# Substitutions in a minibinder against a PadR family regulator

The target is a DNA-binding PadR family transcriptional regulator from Halobacteroidaceae, and the starting design is an 86-residue minibinder.

Target sequence: MSDYKGKLNRQFPAKISTTAFTSIYILHLVDKFGKMYGQKILDTIEEQMGTRWKPSRGMVYPLLREMEEEGYLKAWWDEPDKRSIRYYKITEEGAEHLEKMKIKYKSSFRDARKIVEITIDEIYDGNI

Starting design: SAGEEAARMLRRAVRVVQALLEDDNLSLALLQYMAEYIRRHLGRYAGVASDDERHRRQRIAYSAELRRLLQRVRRRIAAAKRRLAQ

Predicted starting complex, target first:
């Protein structure tokens, strides 16, 4: 058995999971733009992040389903008979949840930024 | 309208803070941020003029509730500070 593998948790040291980060970002986008379909959410994240990070459809669509089930998003088909495009809109409960998560995770985002800054200074002498 | 938005945002802040306060183990830093969050909402929305009497009553009621919640948060802050001093 390999000793160096340790815990398989992929959480960055700033105590925010990929799931939490992605969920907060999705809710923020839907809140900001009013309504969005799933591919538009993916395209918007890619546009904003460039090549640095692009969440997969396999990550995003299960999160959208979960948020719909929790009542944070309301969803409907563009054409009910065809079911070709599914739109999402944030609910009041979803907006409350988003605000709660923004408050809860604010220090995690600040700490993540600080950890990266310290790392850059130590490893690259601030040369980035 | 501005009055409708203010009432809605104050109501939302009440519900968010109430939900967060269900956790007895909030950190001092989080409690301090919650106090700031409440004060900012009161500053931005509590004094907004309303042309609808229903929204005016809601704004006043939710502002009063936020002020009560701020006192609860402040008490939690004081308790957290005492625990850190021990």
């Amino acid at each position: 058995m390999s000793d160096y593998k340790g815990k398989l948790n992929r959480q960055f040291p700033a105590k925010i999971s990929t799931t939490a980060f992605t969920s907060i970002y999705i809710l923020h986008l839907v809140d900001k733009f009013g309504k969005m379909y799933g591919q538009k959410i993916l395209d918007t994240i890619e546009e904003q992040m460039g090549t640095r990070w692009k969440p997969s459809r396999g990550m995003v669509y299960p999160l959208l389903r979960e948020m719909e089930e929790e009542g944070y998003l309301k969803a409907w088909w563009d054409e009910p008979d065809k079911r070709s495009i599914r739109y999402y809109k944030i609910t009041e409960e979803g907006a409350e949840h988003l605000e709660k998560m923004k408050i809860k995770y604010k220090s995690s985002f600040r700490d993540a930024r600080k950890i990266v800054e310290i790392t850059i200074d130590e490893i690259y002498d601030g040369n980035i | 309208s501005a009055g409708e938005e203010a009432a809605r945002m104050l109501r939302r802040a009440v519900r968010v803070v109430q939900a967060l306060l269900e956790d007895d183990n909030l950190s001092l830093a989080l409690l301090q941020y919650m106090a700031e969050y409440i004060r900012r909402h009161l500053g931005r929305y509590a004094g907004v003029a309303s042309d609808d009497e229903r929204h005016r009553r809601q704004r006043i009621a939710y502002s009063a509730e936020l002020r009560r919640l701020l006192q609860r948060v402040r008490r939690r802050i004081a308790a957290a500070k005492r625990r850190l001093a021990q």

Two binder helices lie against a helical stretch of the target. On helix 1, Arg11 and Arg15 form salt bridges with target Glu96, while Arg12 pairs with target Glu92 and rests on Glu96. Binder Val16 sits against target Glu96, Glu99 and Lys100, and binder Leu20 against Lys100 and Ile103. From helix 2, Leu30, Tyr33 and Tyr37 gather around target Ile103, with Tyr33 also reaching target Lys106.

All structures and binding outcomes here are computed, not measured. Each variant is made from, and compared with, the best design so far, called the incumbent. Substitutions always refer to the binder.

## 1. p.Arg15Leu

Binder Arg15 lies along target Glu96 and pairs with its charge. Leucine here is predicted to impair binding. The variant has no reliable pose, but a likely cost is that a hydrocarbon side chain offers the carboxylate no polar partner.

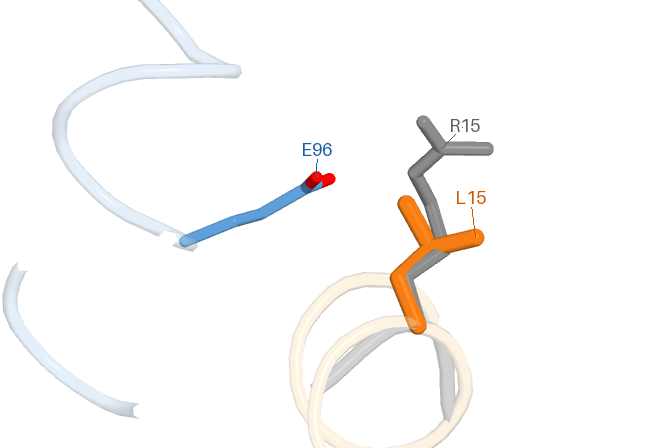
p.Arg15Leu beside target Glu96, overlaid on the incumbent's pose, with the old side chain gray, the new one orange and the target blue. Only one of the repeated predictions is pictured each time, with dashes for its possible hydrogen bonds; only those that persist from model to model count as bonds in the text.

## 2. p.Arg15Gly

The same arginine, paired with target Glu96, becomes glycine. Predicted binding is weaker, and the binder's placement is uncertain. Glycine has no side chain to offer Glu96 and may also loosen helix 1.

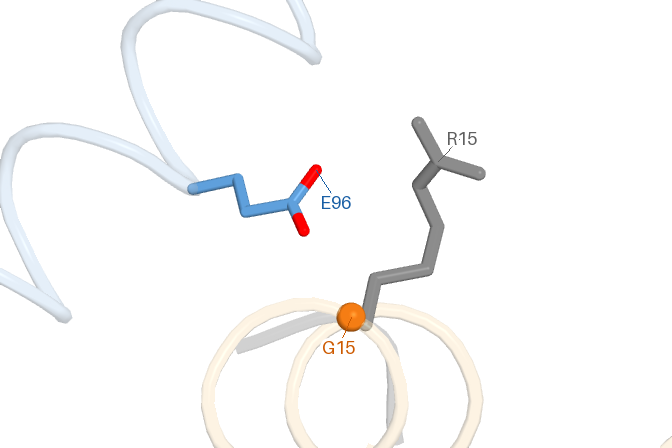
p.Arg15Gly with target Glu96.

## 3. p.Leu20Val

Binder Leu20 rests against target Lys100 and Ile103. Shortening it to valine weakens predicted binding. No dependable pose emerges; valine may fall short of this patch, and its branching near the backbone is less suited to a helix.

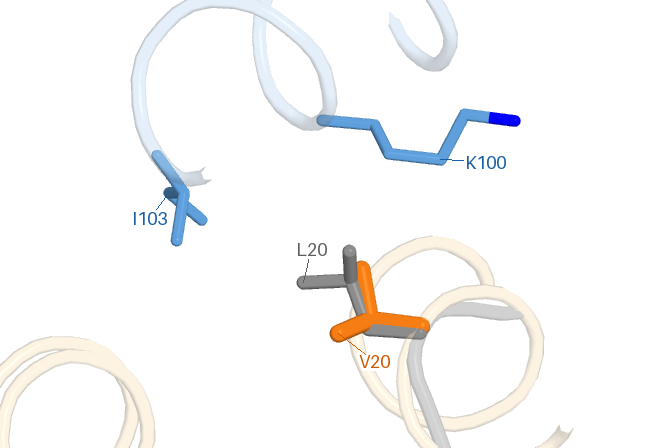
p.Leu20Val overlaid on the incumbent's pose, with target Lys100 and Ile103.

## 4. p.Tyr33Trp

On helix 2, Tyr33 contacts target Ile103 and Lys106. The tryptophan variant is predicted to bind more weakly. Its larger ring system may be hard to accommodate, although the modelled complex is too uncertain to show this.

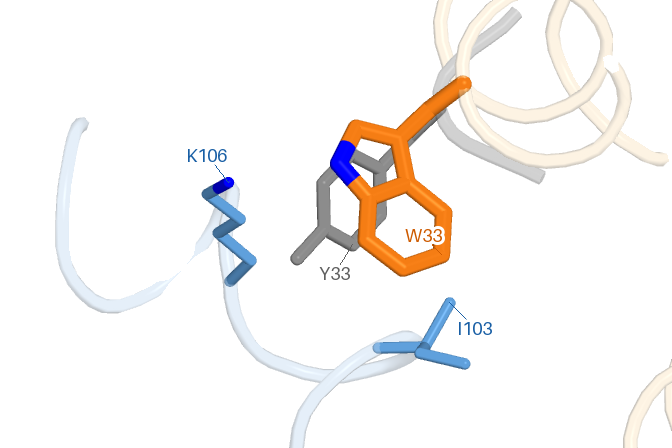
p.Tyr33Trp with target Ile103 and Lys106.

## 5. p.Val16Lys

Binder Val16 nestles among target Glu96, Glu99 and Lys100. With lysine, predicted binding is weaker, and the binder cannot be placed reliably. Despite the nearby glutamates, this spot probably suits a compact nonpolar group lying against the carbon stems of the charged residues.

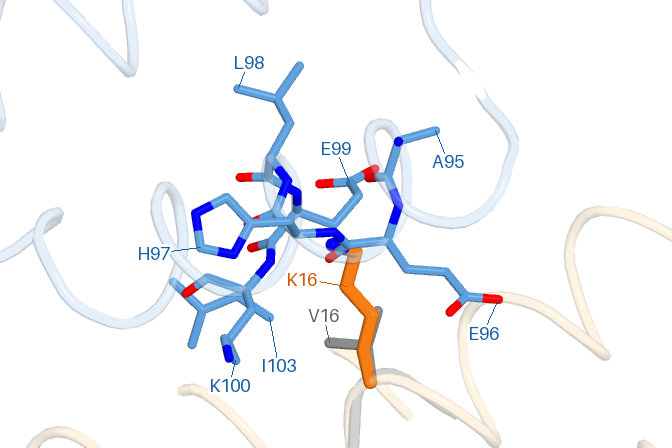
p.Val16Lys overlaid on the incumbent's pose, with target residues including Glu96, Glu99 and Lys100.

## 6. p.Leu30Thr

Leu30, on helix 2, leans on target Ile103. Threonine is predicted to improve binding greatly, and this variant becomes the incumbent.

Thr30 only grazes target Ile103, Lys104 and Ser107. Meanwhile binder Tyr33 leaves Ile103, settles against target Ser107 and hydrogen bonds to target Arg110. The smaller, more polar residue may let helix 2 sit more favorably, so the benefit could be largely indirect.

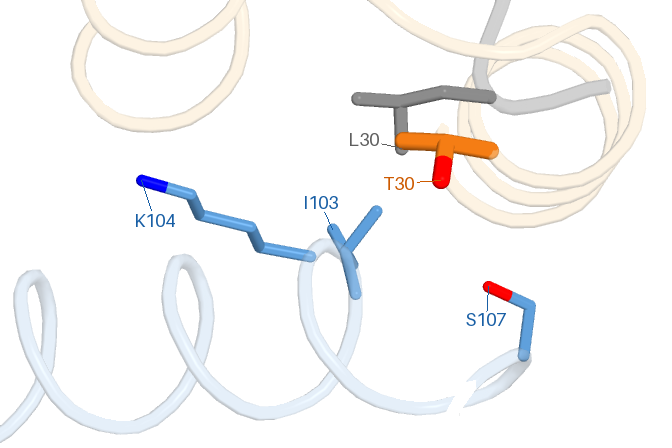
p.Leu30Thr with target Ile103, Lys104 and Ser107.

## 7. p.Arg12His

In the Thr30 incumbent, Arg12 forms a salt bridge with target Glu92 and lies across Ala95 and Glu96. Predicted binding is far weaker with histidine. There is no trustworthy pose, but a shorter, mostly neutral side chain probably cannot maintain the link to Glu92.

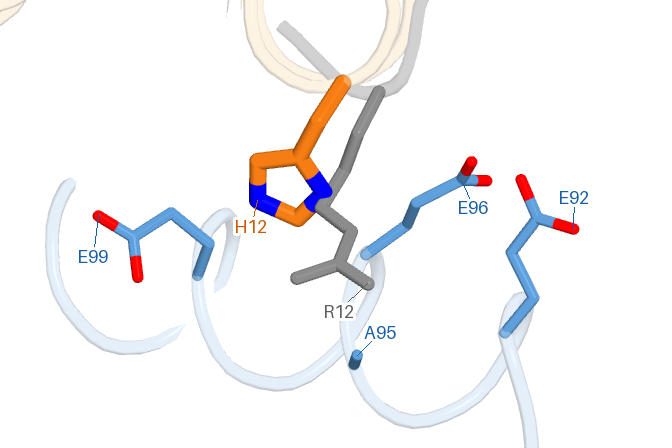
p.Arg12His with target Glu92, Ala95, Glu96 and Glu99.

## 8. p.Ser27Leu

Ser27 lies in a binder loop and makes no lasting contact with the target. Leucine is predicted to impair binding severely, leaving the pose unresolved. Contacts do not explain this; serine may help shape the turn between the two interface helices.

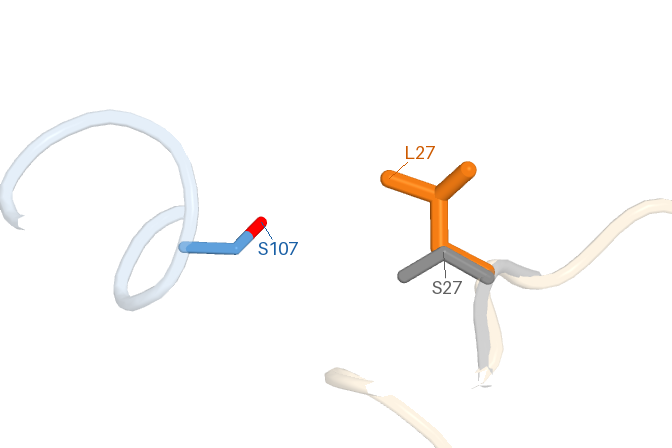
p.Ser27Leu overlaid on the incumbent's pose, with target Ser107.

## 9. p.Val16Ser

Serine replaces the valine seated against target Glu96, Glu99 and Lys100. Predicted binding falls sharply.

Ser16 hydrogen bonds to the Glu96 backbone and still touches Glu99 and Lys100. Binder Arg11 gains a salt bridge to target Glu92, and binder Tyr37 a hydrogen bond to target Glu99. These polar additions apparently cannot replace valine's nonpolar bulk, a reading that also fits the lysine variant.

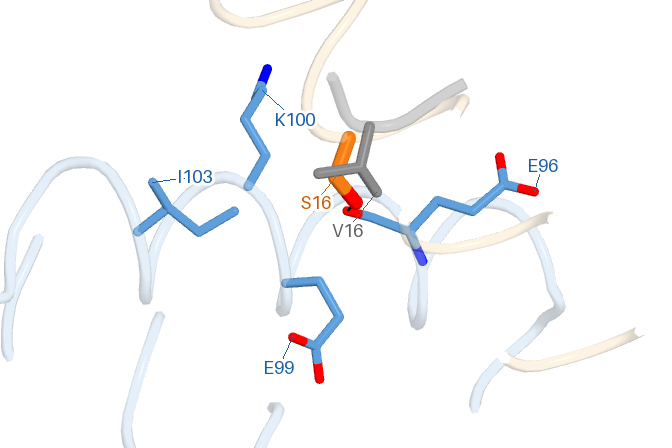
p.Val16Ser with target Glu96, Glu99, Lys100 and Ile103.

## 10. p.Leu20Phe

Binder Leu20, against target Lys100 and Ile103, becomes aromatic. The result is much weaker predicted binding. Phe20 keeps both neighbors and adds target Lys104, so lost contacts are no explanation. Taken with the valine variant, this suggests a patch that suits leucine's particular size and shape.

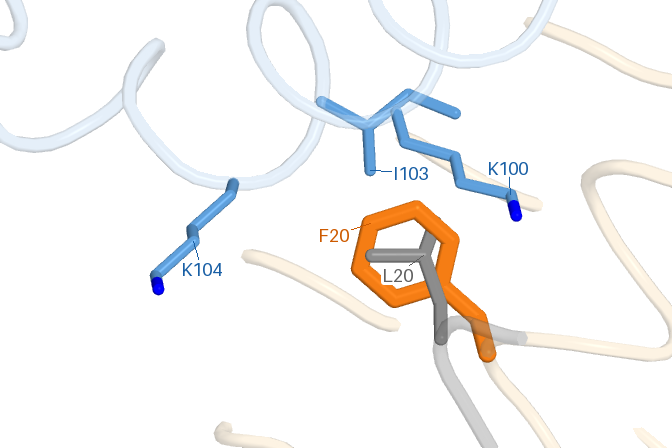
p.Leu20Phe with target Lys100, Ile103 and Lys104.

## 11. p.Ala29Thr

Ala29, on helix 2, just brushes target Ser107. Threonine leaves predicted binding about the same and is not carried forward. It makes only glancing contact with target Ser107 and Arg110, as might be expected at a tolerant edge of the interface.

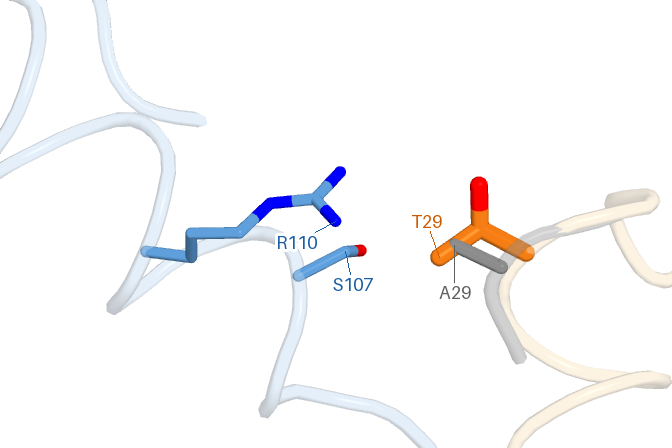
p.Ala29Thr with target Ser107 and Arg110.

## 12. p.Tyr37Val

In the incumbent, Tyr37 lies against target Glu99 and Ile103. Predicted binding is essentially unchanged with valine, so tyrosine stays.

Val37 retains the Ile103 contact. Binder Tyr33 returns to Ile103, giving up target Ser107 and its hydrogen bond to Arg110. A smaller nonpolar side chain seems sufficient at position 37.

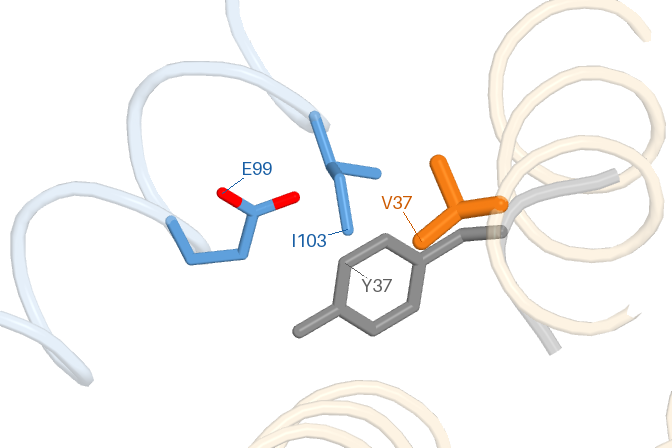
p.Tyr37Val with target Glu99 and Ile103.

## 13. p.Tyr37Gln

Glutamine replaces the same tyrosine beside target Glu99 and Ile103. This substitution is predicted to impair binding. Gln37 has no persistent target contact, while binder Tyr33 shifts as it does in the valine variant. Since both variants share that shift, the likelier cause is the loss of nonpolar contact between position 37 and Ile103.

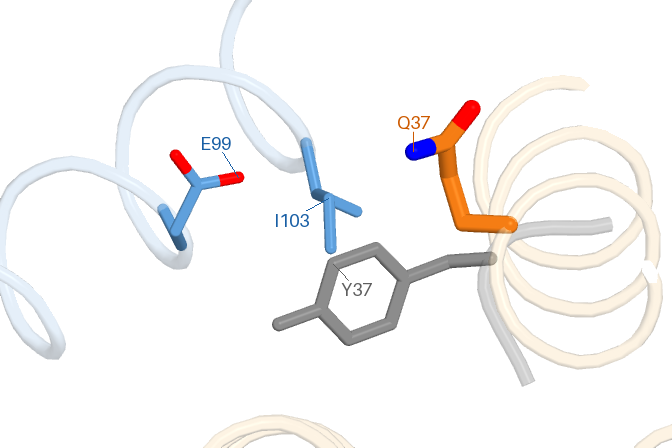
p.Tyr37Gln with target Glu99 and Ile103.

## 14. p.Arg12Asn

Binder Arg12 spans target Ala95 and Glu96 and pairs with Glu92. Asparagine makes predicted binding far weaker, with no well-defined pose. As with histidine, the loss of arginine's length and positive charge is the probable reason.

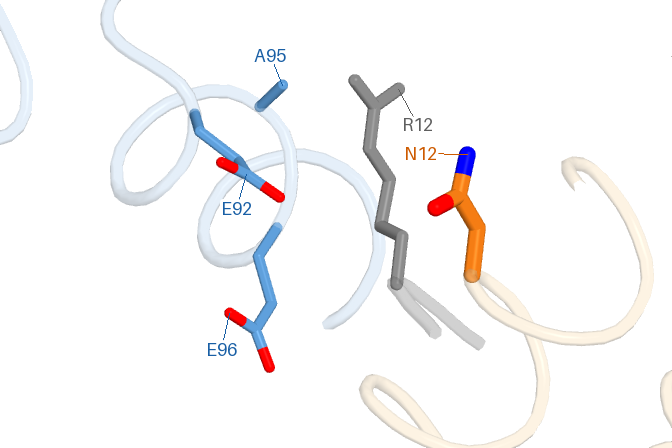
p.Arg12Asn with target Glu92, Ala95 and Glu96.

## 15. p.Arg15Asp

This substitution reverses the charge of binder Arg15, a salt-bridge partner of target Glu96. It is predicted to impair binding greatly. Asp15 still touches Glu96, bringing two negative charges close together, which probably turns an attraction into a repulsion.

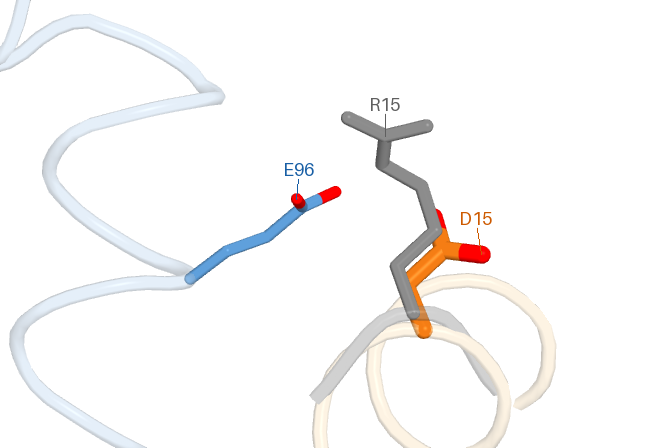
p.Arg15Asp with target Glu96.

## 16. p.Tyr33Asp

In the incumbent, Tyr33 contacts target Lys106, Ser107 and Arg110, with a hydrogen bond to the last. Predicted binding is stronger with aspartate, which joins Thr30 in the new incumbent.

Asp33 stays against Lys106 and forms a salt bridge with Arg110. This end of the site is positively charged, so a small acid plausibly suits it better than either tyrosine or tryptophan.

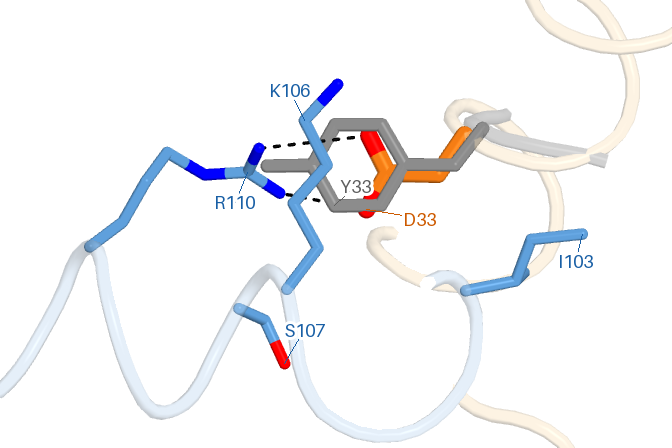
p.Tyr33Asp with target Ile103, Lys106, Ser107 and Arg110.

## 17. p.His41Ile

His41, on helix 2, has no consistent contact with the target. Isoleucine is predicted to improve binding and is carried forward with Thr30 and Asp33. Ile41 does not engage the target either, so contacts leave the gain unexplained. An effect on the binder's own helical packing is one possibility.

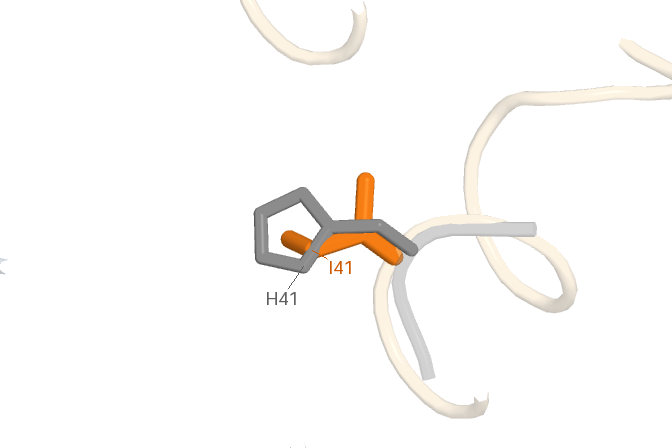
p.His41Ile, with no target residue near enough to be drawn.

## 18. p.Arg15Asn

Binder Arg15 still rests on target Glu96 and forms a salt bridge with it. With asparagine, predicted binding holds about level, and the incumbent keeps arginine.

Asn15 touches Glu96 and hydrogen bonds to it. A neutral donor thus appears able to stand in for the charge, offering what leucine, glycine and aspartate cannot, although those were tried on earlier incumbents.

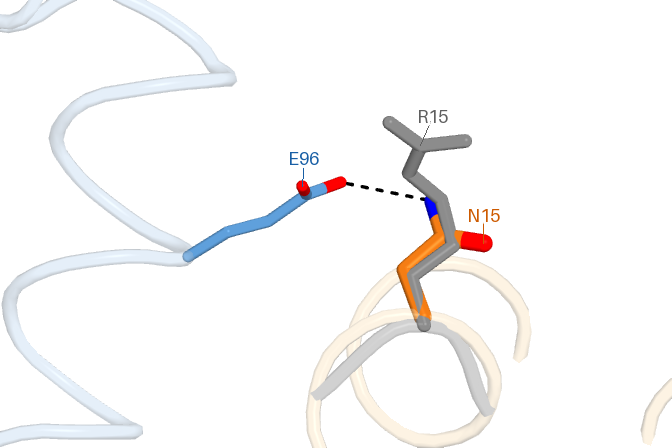
p.Arg15Asn with target Glu96.

## The best design

The highest-ranked design is p.Leu30Thr/p.Tyr33Asp/p.His41Ile. Its predicted binding is far stronger than that of the starting design, and its interface is modelled with confidence.

Final sequence: SAGEEAARMLRRAVRVVQALLEDDNLSLATLQDMAEYIRRILGRYAGVASDDERHRRQRIAYSAELRRLLQRVRRRIAAAKRRLAQ

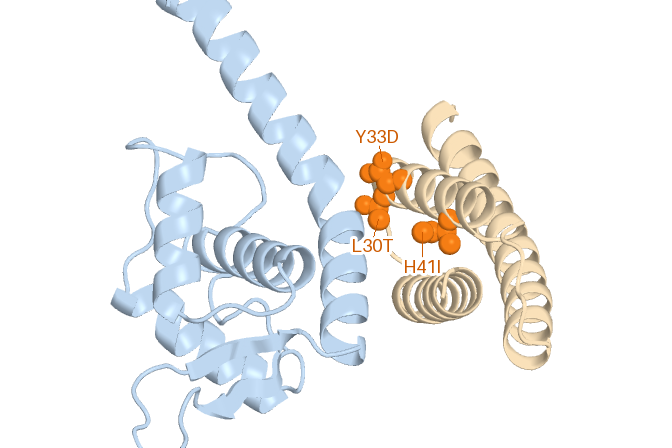
The whole final complex, with the target pale blue, the binder pale orange and the side chains of p.Leu30Thr/p.Tyr33Asp/p.His41Ile as orange spheres.

## What this target wants from a binder

The predictions favor complementary charges at the two ends of the site and nonpolar packing between them. At the acidic end, binder position 12 does best with a long, positive arginine reaching target Glu92. Position 15 needs a polar partner for target Glu96, either arginine or, in the final background, asparagine. Binder Arg11 also pairs with Glu96 but is not varied. At the basic end, aspartate is favored at position 33, facing target Lys106 and Arg110.

In the middle, the predictions favor compact valine at binder position 16, leucine at 20 against target Lys100 and Ile103, and tyrosine or valine at 37 to cover Ile103. They also prefer binder Ser27, Thr30 and Ile41, which make little or no direct contact.

The choices predicted to weaken binding, and so to avoid, are shorter neutral residues at 12; acidic, nonpolar or absent side chains at 15; polar or charged residues at 16; valine or phenylalanine at 20; leucine in the loop at 27; tryptophan at 33; and glutamine at 37.